Interviewer: The target is the phage gp6-like head-tail connector protein from Rhizobium rhizogenes, with this sequence: MLDPIDLVTLEAAKRRLRILHDDEDDSIQDMVTEASAAIIDYVKLDDDELAALSGIQQHTARLACLNLVKWLYNDKDGQLGVKVASGYLPESVTMGLHRIRMPALA

The starting minibinder is: SSELKALAFYRKNVKGNEKLSEEAKQIALKSKYGNLVEIPLGEFTVYFFFDDDLNIEAIYLQAKDGKEFKASELEKL

Backbone model:
């Protein structure tokens, strides 16, 4: 199964961004999908492992996803989006993910 | 049971403890990754998840054996 798994809802992302209108919903949803895929790739979990995450681990992954969406949304020149597509994640996103899986190089 | 022990601990040490919640908020304010704060407290580690306005979104207790208890679920016992 290669379908993306959204770690957060569009509504949660809009709350994090403090956006009350619907004008950017398609764009923000794309950011949610991209951020979710990047985090799942970073932690290297398959679908069964994602389903088995503890409540704390799931909340940590959602928080990381929201932080990454915030970074993508504020990325006016698209330069972070290019880096995320090549596997880069900001430290503010990755600090909590060790509770799920340690990166190959710390 | 382990759930009843966690509930008792939560009610005694965490629920309504403004000093603990304020300490957690201060840690969150000073942290670059400030929406999650963990505080070891006796037999449990208390996890605070905050929204961007520093309202508490969720509280978990984690026992030393790794068992987790979400505070909102404990209150349903």
């Amino acid at each position: 199964m290669l379908d993306p798994i959204d770690l957060v809802t569009l509504e949660a992302a809009k709350r994090r961004l403090r956006i009350l209108h619907d004008d950017e919903d398609d764009s923000i949803q794309d950011m949610v999908t991209e951020a979710s895929a990047a985090i799942i790739d970073y932690v290297k979990l398959d679908d069964d492992e994602l389903a088995a995450l503890s409540g704390i681990q799931q909340h940590t992954a959602r928080l990381a996803c929201l932080n990454l969406v915030k970074w993508l949304y504020n990325d006016k020149d698209g330069q972070l989006g290019v880096k995320v597509a090549s596997g880069y994640l900001p430290e503010s996103v990755t600090m909590g993910l060790h509770r799920i899986r340690m990166p190959a190089l710390a | 049971s382990s759930e009843l022990k966690a509930l008792a601990f939560y009610r005694k040490n965490v629920k309504g403890n403004e000093k603990l919640s304020e300490e957690a908020k201060q840690i969150a304010l000073k942290s670059k990754y400030g929406n999650l704060v963990e505080i070891p407290l006796g037999e449990f580690t208390v996890y605070f998840f905050f929204d961007d306005d520093l309202n508490i979104e969720a509280i978990y207790l984690q026992a030393k054996d790794g068992k987790e208890f979400k505070a909102s679920e404990l209150e349903k016992l």

Designer: All structures and binding outcomes here are computed predictions, and none has been measured.

Interviewer: The first trial mutates the binder's asparagine 13 to tyrosine, tyrosine 33 to phenylalanine and leucine 36 to valine. Tell me plainly whether that helps or harms binding.

Designer: It helps predicted binding greatly. In a binder loop, Tyr33 rests on the target's Met95 and Gly96, while Phe33 also reaches Thr60, Leu63 and Ala64. Dropping the hydroxyl may let the ring settle into this largely nonpolar patch. On the first strand, Val36 sits against the target's Thr60, which Leu36 only grazes. Position 13 makes no steady contact either way. No single mutation can take the credit, and all three carry forward.

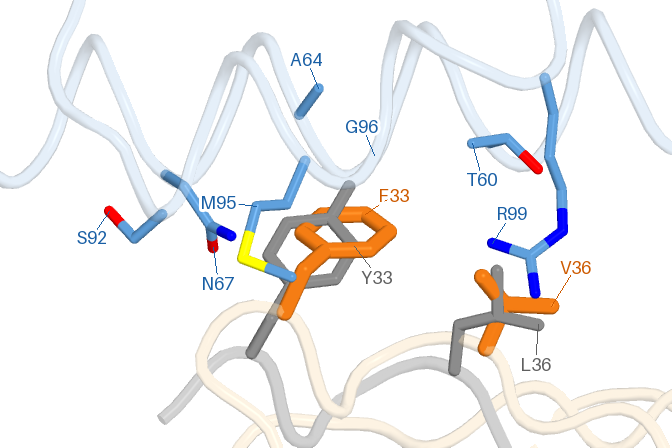
Tyrosine 33 to phenylalanine and leucine 36 to valine near the target's Thr60, Ala64, Met95 and Gly96, with old side chains gray, new ones orange and target residues blue. Dashes in these pictures mark polar contacts in a single prediction; the text counts only contacts that most of the models share.

Interviewer: With serine 2 to proline, lysine 5 to arginine and isoleucine 56 to proline, would the binder hold on more firmly than the best design so far?

Designer: No, about as firmly, by prediction. These binder positions, in the first helix and a loop, have no steady contact with the target before or after. The binder's Val36 picks up the target's Arg99, and its Tyr60 leans on His59, to no evident benefit. The mutations are left behind.

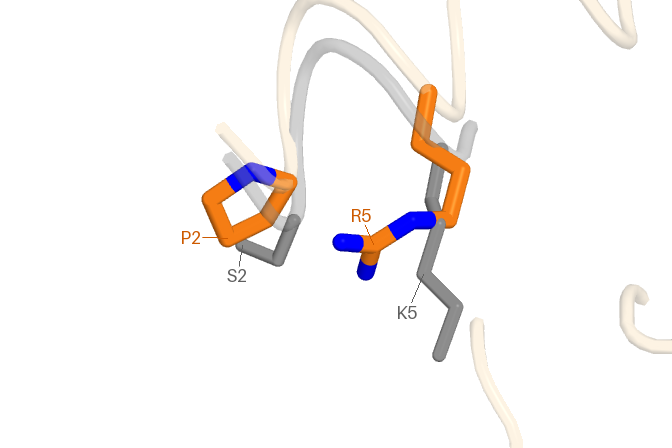
Serine 2 to proline and lysine 5 to arginine, with no target residue close enough to draw.

Interviewer: Should lysine 19 to alanine, isoleucine 56 to proline and lysine 67 to glutamine go into an affinity-maturation round?

Designer: Optional; predicted binding seems unaffected. Old and new side chains alike lack steady contact with the target, which probably explains the tie. The best design so far stands.

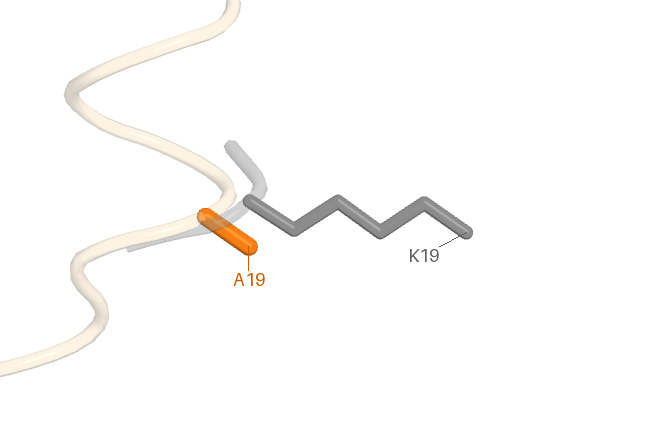
Lysine 19 to alanine, with no target residue near enough to show.

Interviewer: Tag the variant with lysine 19 to alanine and valine 37 to alanine as better, worse or tie.

Designer: Better in the predictions, and both carry forward. Neither position, in the second helix and first strand, touches the target steadily, so the effect looks indirect. The binder's Phe33 gains contact with the target's Val93 and a backbone hydrogen bond to Asn67, and Val36 meets Leu63. Some contacts go, including a salt bridge from the binder's Asp52 to the target's Lys70. Ala19 also appears in the preceding tie, which hints at Ala37 without isolating it.

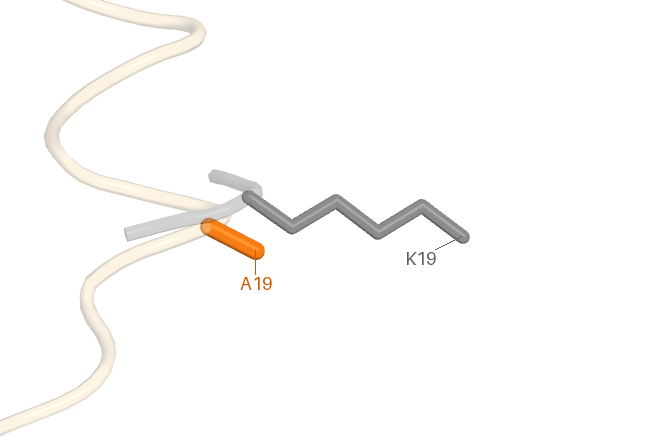
Lysine 19 to alanine, with no target residue within drawing range.

Interviewer: Plainly, do asparagine 35 to aspartate and aspartate 53 to glutamate help or harm?

Designer: They harm predicted binding badly. Both are in binder loops. Asp53 forms a salt bridge with the target's Arg18, which Glu53 fails to keep despite having the same charge, so reach seems to matter. Asp35 lies against the target's Leu63 as Asn35 does, but a charge may be unwelcome beside that greasy side chain.

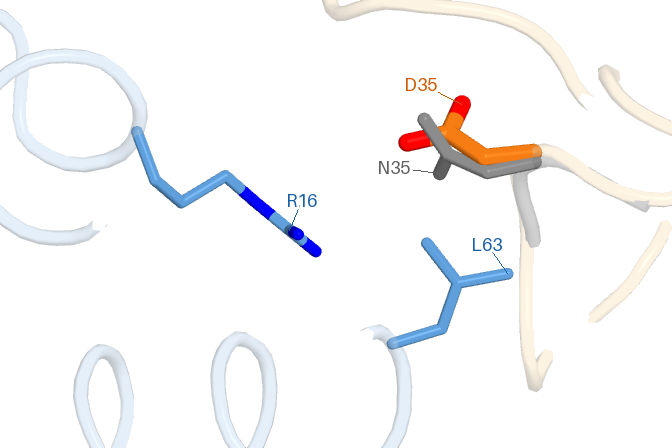
Asparagine 35 to aspartate, with the target's Arg16 and Leu63.

Interviewer: Would phenylalanine 33 to leucine, tyrosine 47 to phenylalanine and glutamate 68 to asparagine give a firmer hold?

Designer: No, the modelled hold is far weaker. The smaller Leu33 keeps the target's Leu63 and Ala64 but lets go of Thr60, Val93, Met95 and Gly96. On the binder's fourth strand, Asn68 still hydrogen-bonds to the target's Ser54 but loses Glu68's bonds to the backbone of Gly55 and Ile56. Phe47 preserves the packing of Tyr47, so I suspect the other two more.

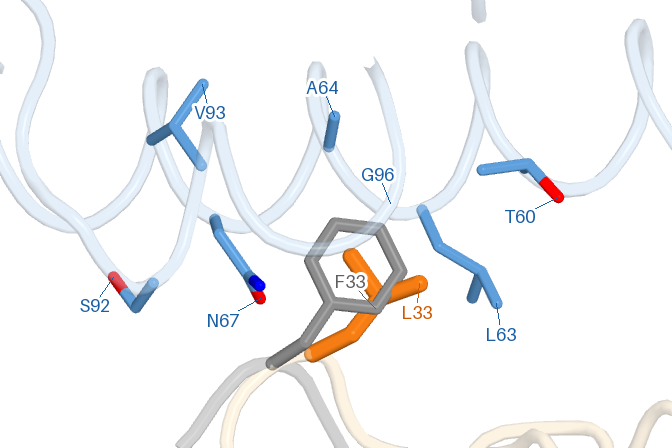
Phenylalanine 33 to leucine, with target residues including Thr60, Leu63, Ala64 and Val93.

Interviewer: Do phenylalanine 33 to aspartate and tyrosine 60 to phenylalanine belong in affinity maturation?

Designer: No; they seem to undermine predicted binding severely. Asp33 makes a salt bridge with the target's Arg99 but gives up all the ring's packing, apparently a poor exchange. On the third strand, Phe60 still covers the target's Gly55, Ile56 and His59, but lacks the hydroxyl that bonds Tyr60 to His59.

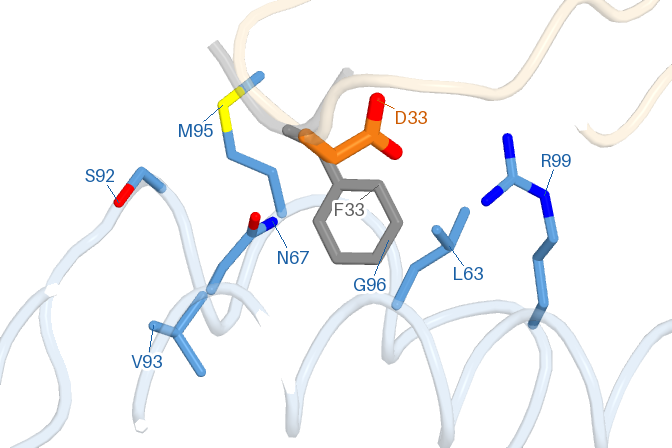
Phenylalanine 33 to aspartate, with target residues including Leu63, Met95 and Arg99.

Interviewer: Better, worse or tie for glutamate 38 to leucine with aspartate 53 to serine?

Designer: Worse, as computed. Leu38, on the first strand, touches the target's Arg99 but cannot replace the salt bridge from Glu38, and Ser53 loses the one to Arg18. Both arginines seem to prefer an acidic partner. The binder's Tyr47 also leaves Arg99, and its Tyr60 loses the hydrogen bond to His59.

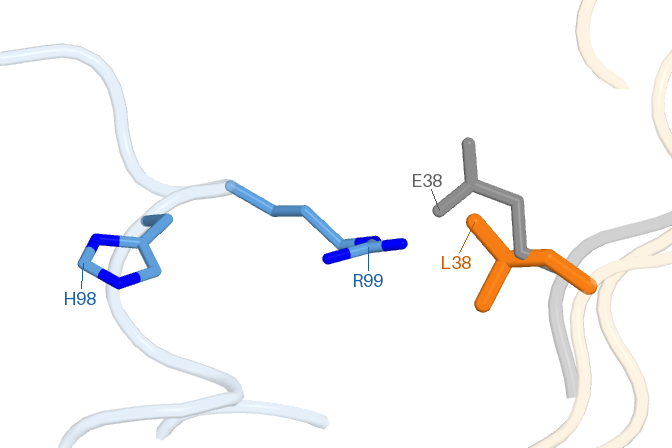
Glutamate 38 to leucine, beside the target's His98 and Arg99.

Interviewer: Tell me whether valine 36 to glutamate and glutamine 62 to phenylalanine help or harm.

Designer: They do great harm to predicted binding, and no reliable pose emerges. In the best design so far, Val36 rests on the target's Leu63, and Gln62, on the third strand, rests on the target's Ile56. A charge at the first site or a bulky ring at the second might disturb the fit, but there are no new contacts to check.

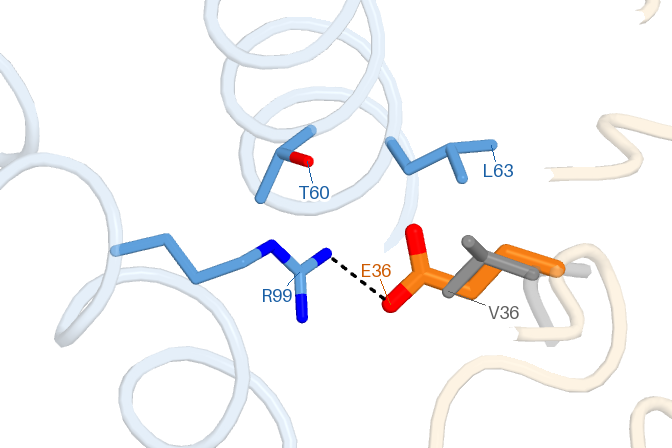
Valine 36 to glutamate, near the target's Thr60, Leu63 and Arg99.

Interviewer: Would the binder grip more firmly with lysine 32 to asparagine and tyrosine 47 to arginine?

Designer: No, far less firmly in the model. The loop residue Lys32 pairs with the target's Glu91 and lies along Met95; Asn32 keeps only Met95. On the second strand, Tyr47 contacts the target's Ile56 and Arg99. Arg47 keeps Ile56 but brings a positive charge close to Arg99, which probably repels it.

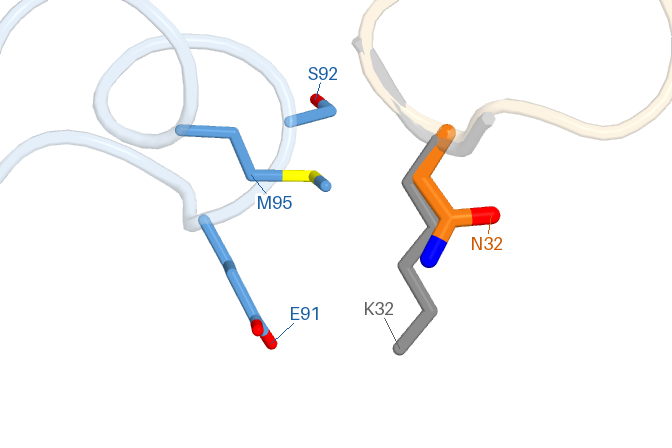
Lysine 32 to asparagine, with the target's Glu91, Ser92 and Met95.

Interviewer: Should lysine 32 to histidine, asparagine 35 to valine and aspartate 53 to glutamine go forward for maturation?

Designer: No; predicted binding falls steeply. His32 and Val35 keep the packing on the target's Met95 and Leu63, respectively, but the salt bridges to its Glu91 and Arg18 disappear. Histidine is short and mostly neutral, and glutamine is uncharged, so lost charge pairing is a plausible cause.

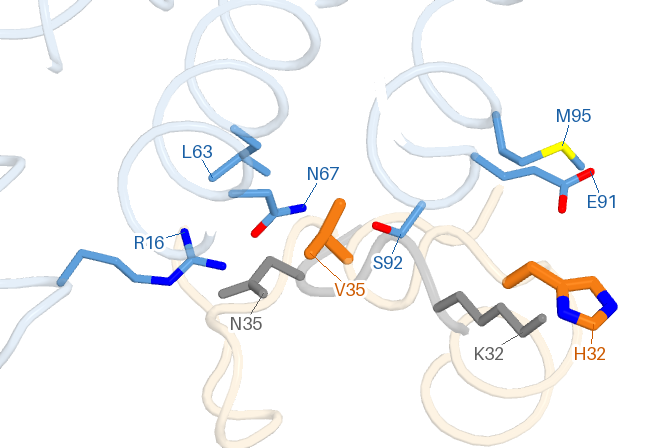
Lysine 32 to histidine and asparagine 35 to valine, with target residues including Leu63, Glu91 and Met95.

Interviewer: How would you tag lysine 32 to tyrosine, phenylalanine 49 to asparagine and glutamate 68 to alanine?

Designer: Far worse by prediction, with no dependable placement on the target. Phe49, on the second strand, normally spans the target's Ile56, His59 and Leu63, and a small polar asparagine is unlikely to cover them. Tyr32 has no charge for the target's Glu91, and the Ala68 side chain cannot hydrogen-bond. Any of these could contribute.

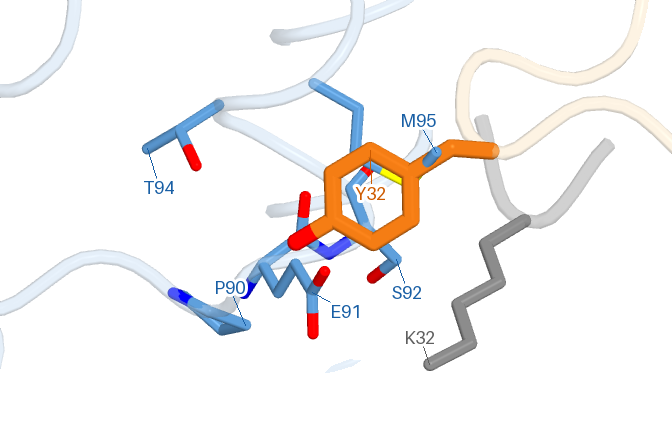
Lysine 32 to tyrosine, laid onto the earlier design's pose near the target's Glu91 and Met95.

Interviewer: Is it help or harm from aspartate 52 to phenylalanine and glutamate 68 to threonine?

Designer: Harm, and the predicted loss is large. In its loop, Phe52 still lies against the target's Arg16 and adds a backbone hydrogen bond to Arg18, but Asp52's salt bridge to Arg16 is gone. Thr68 touches the target's Ile56 without Glu68's hydrogen bonds, perhaps because it is too short and uncharged. The binder's Phe33, Tyr47 and Gln62 lose some packing too.

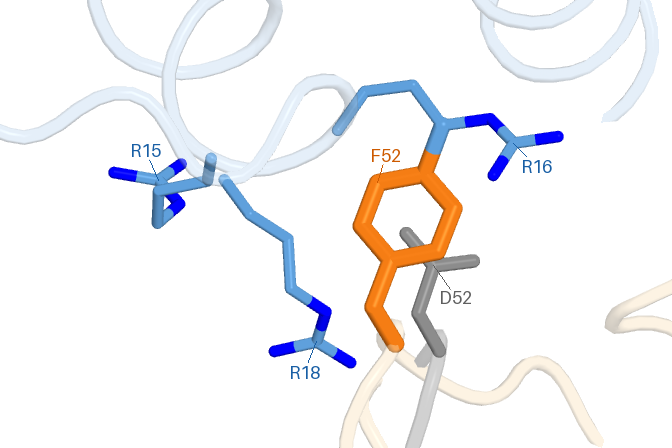
Aspartate 52 to phenylalanine, with the target's Arg15, Arg16 and Arg18.

Interviewer: With phenylalanine 49 to aspartate and glutamine 62 to asparagine, would the hold be firmer?

Designer: No, it is expected to be much weaker, and the pose is too uncertain to read. Asp49 would put a charge where the ring covers the target's Ile56 and Leu63, and the shorter Asn62 might not reach that Ile56. Both explanations are inferences from the old contacts.

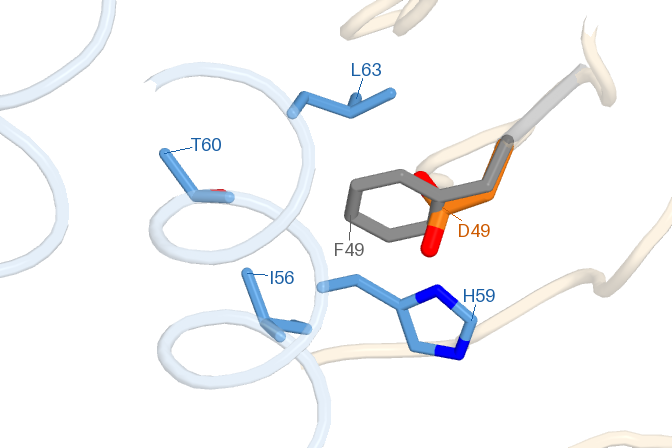
Phenylalanine 49 to aspartate, laid onto the earlier design's pose by the target's Ile56, His59, Thr60 and Leu63.

Interviewer: Are alanine 58 to phenylalanine and glutamate 68 to arginine candidates for maturation?

Designer: No; they seem to weaken predicted binding drastically, leaving no trustworthy pose. Ala58, on the third strand, only brushes the target's His59, and a ring may not fit there. Glu68 can accept hydrogen bonds from the backbone of the target's Gly55 and Ile56 at the start of a helix, a job that arginine's positive side chain cannot do.

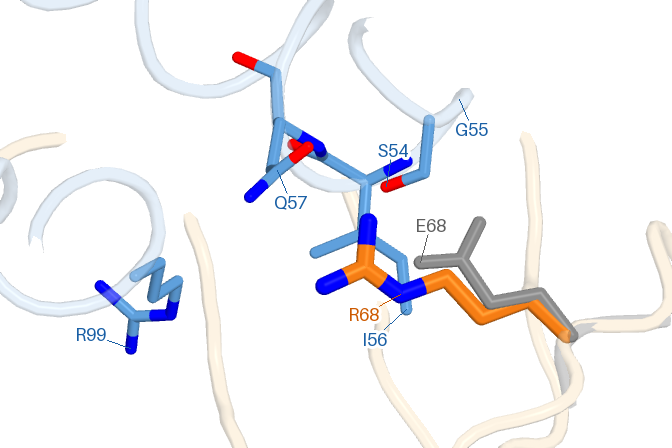
Glutamate 68 to arginine, laid onto the earlier design's pose near the target's Ser54, Gly55 and Ile56.

Interviewer: Give me a tag for phenylalanine 33 to tyrosine, asparagine 35 to glycine and tyrosine 47 to isoleucine.

Designer: Much worse, the predictions say. Tyr33 keeps the backbone bond to the target's Asn67 but none of the packing, again suggesting that the hydroxyl suits this patch poorly. Gly35 hardly reaches the target's Leu63, and Ile47 keeps Ile56 but loses Arg99. The binder's Lys32 also parts from Glu91 and Met95, so the blame cannot be pinned on one mutation.

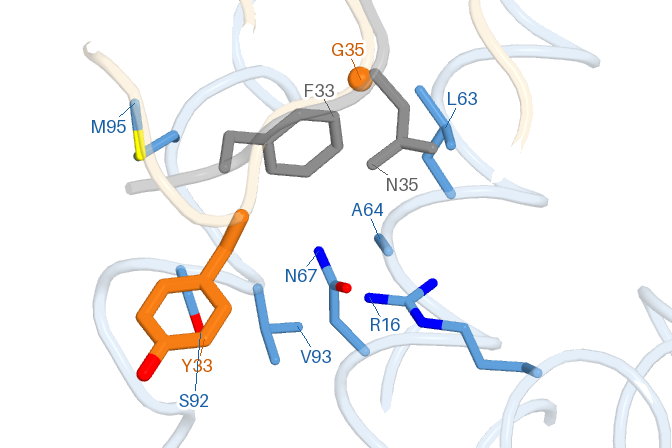
Phenylalanine 33 to tyrosine and asparagine 35 to glycine, with target residues including Leu63, Asn67 and Met95.

Interviewer: Plainly, do lysine 32 to arginine, aspartate 53 to glutamate and tyrosine 60 to glutamate help or harm?

Designer: They harm modelled binding heavily, and no convincing pose is found. Glu60 removes the ring that covers the target's Gly55, Ile56 and His59. Glu53 may miss the target's Arg18, as it does in the earlier trial. Arg32 keeps its positive charge, but I cannot tell whether it is tolerated.

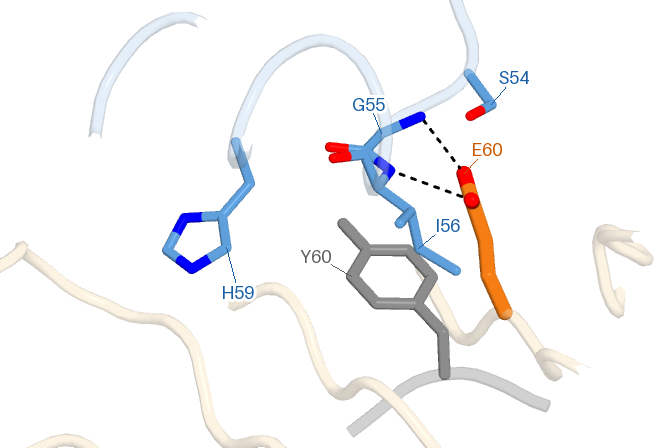
Tyrosine 60 to glutamate, with the target's Ser54, Gly55, Ile56 and His59.

Interviewer: Would asparagine 35 to tyrosine, phenylalanine 49 to leucine and aspartate 53 to tryptophan tighten the hold?

Designer: No, the predicted hold is far looser. Tyr35 adds packing on the target's Ala64 and Gly96 and bonds to the backbone of Ser92 and Val93. But the pose shifts, and the binder's Phe33 loses Thr60 and Leu63, perhaps crowded by the new ring. Leu49 loses the target's Ile56, and the salt bridges to its Arg18 and Glu91 break. The new contacts apparently fail to make up for the old.

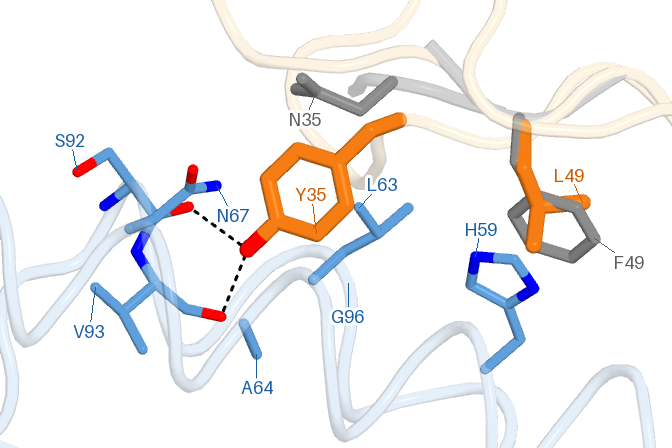
Asparagine 35 to tyrosine and phenylalanine 49 to leucine, with the old binder laid onto the new pose near the target's His59, Leu63, Ser92 and Val93.

Interviewer: Which design comes out best overall?

Designer: The one from the fourth trial, carrying Tyr13, Ala19, Phe33, Val36 and Ala37. It is predicted to bind far better than the start, with a confidently modelled interface. Its sequence is: SSELKALAFYRKYVKGNEALSEEAKQIALKSKFGNVAEIPLGEFTVYFFFDDDLNIEAIYLQAKDGKEFKASELEKL

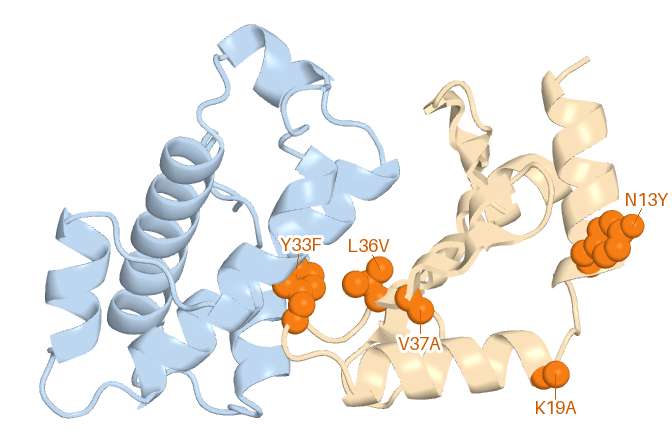
The whole final complex, with the target pale blue, the binder pale orange and side chains that differ from the start as orange spheres.

Interviewer: What does this target want from a binder?

Designer: The predictions favor a nonpolar center ringed by matched charges, though mutations always come in groups here, so each preference is an inference. The binder's Phe33 fills the patch around the target's Thr60, Leu63, Ala64, Val93, Met95 and Gly96, with Asn35 and Val36 also against Leu63. The binder's Tyr47, Phe49, Tyr60 and Gln62 gather around the target's Ile56, with Tyr60 hydrogen-bonding to His59.

At the edges, the predictions favor binder Lys32 for target Glu91, Glu38 for Arg99, Asp52 for Arg16 and Asp53 for Arg18. They also favor the binder's Glu68 for hydrogen bonds to the target's Ser54 and the backbone beyond it.

They argue against shrinking the central rings or replacing them with charges, adding a hydroxyl at binder position 33, putting a positive charge beside the target's Arg99, and trading salt bridges for packing. Even lengthening the binder's Asp53 to glutamate loses its modelled partner.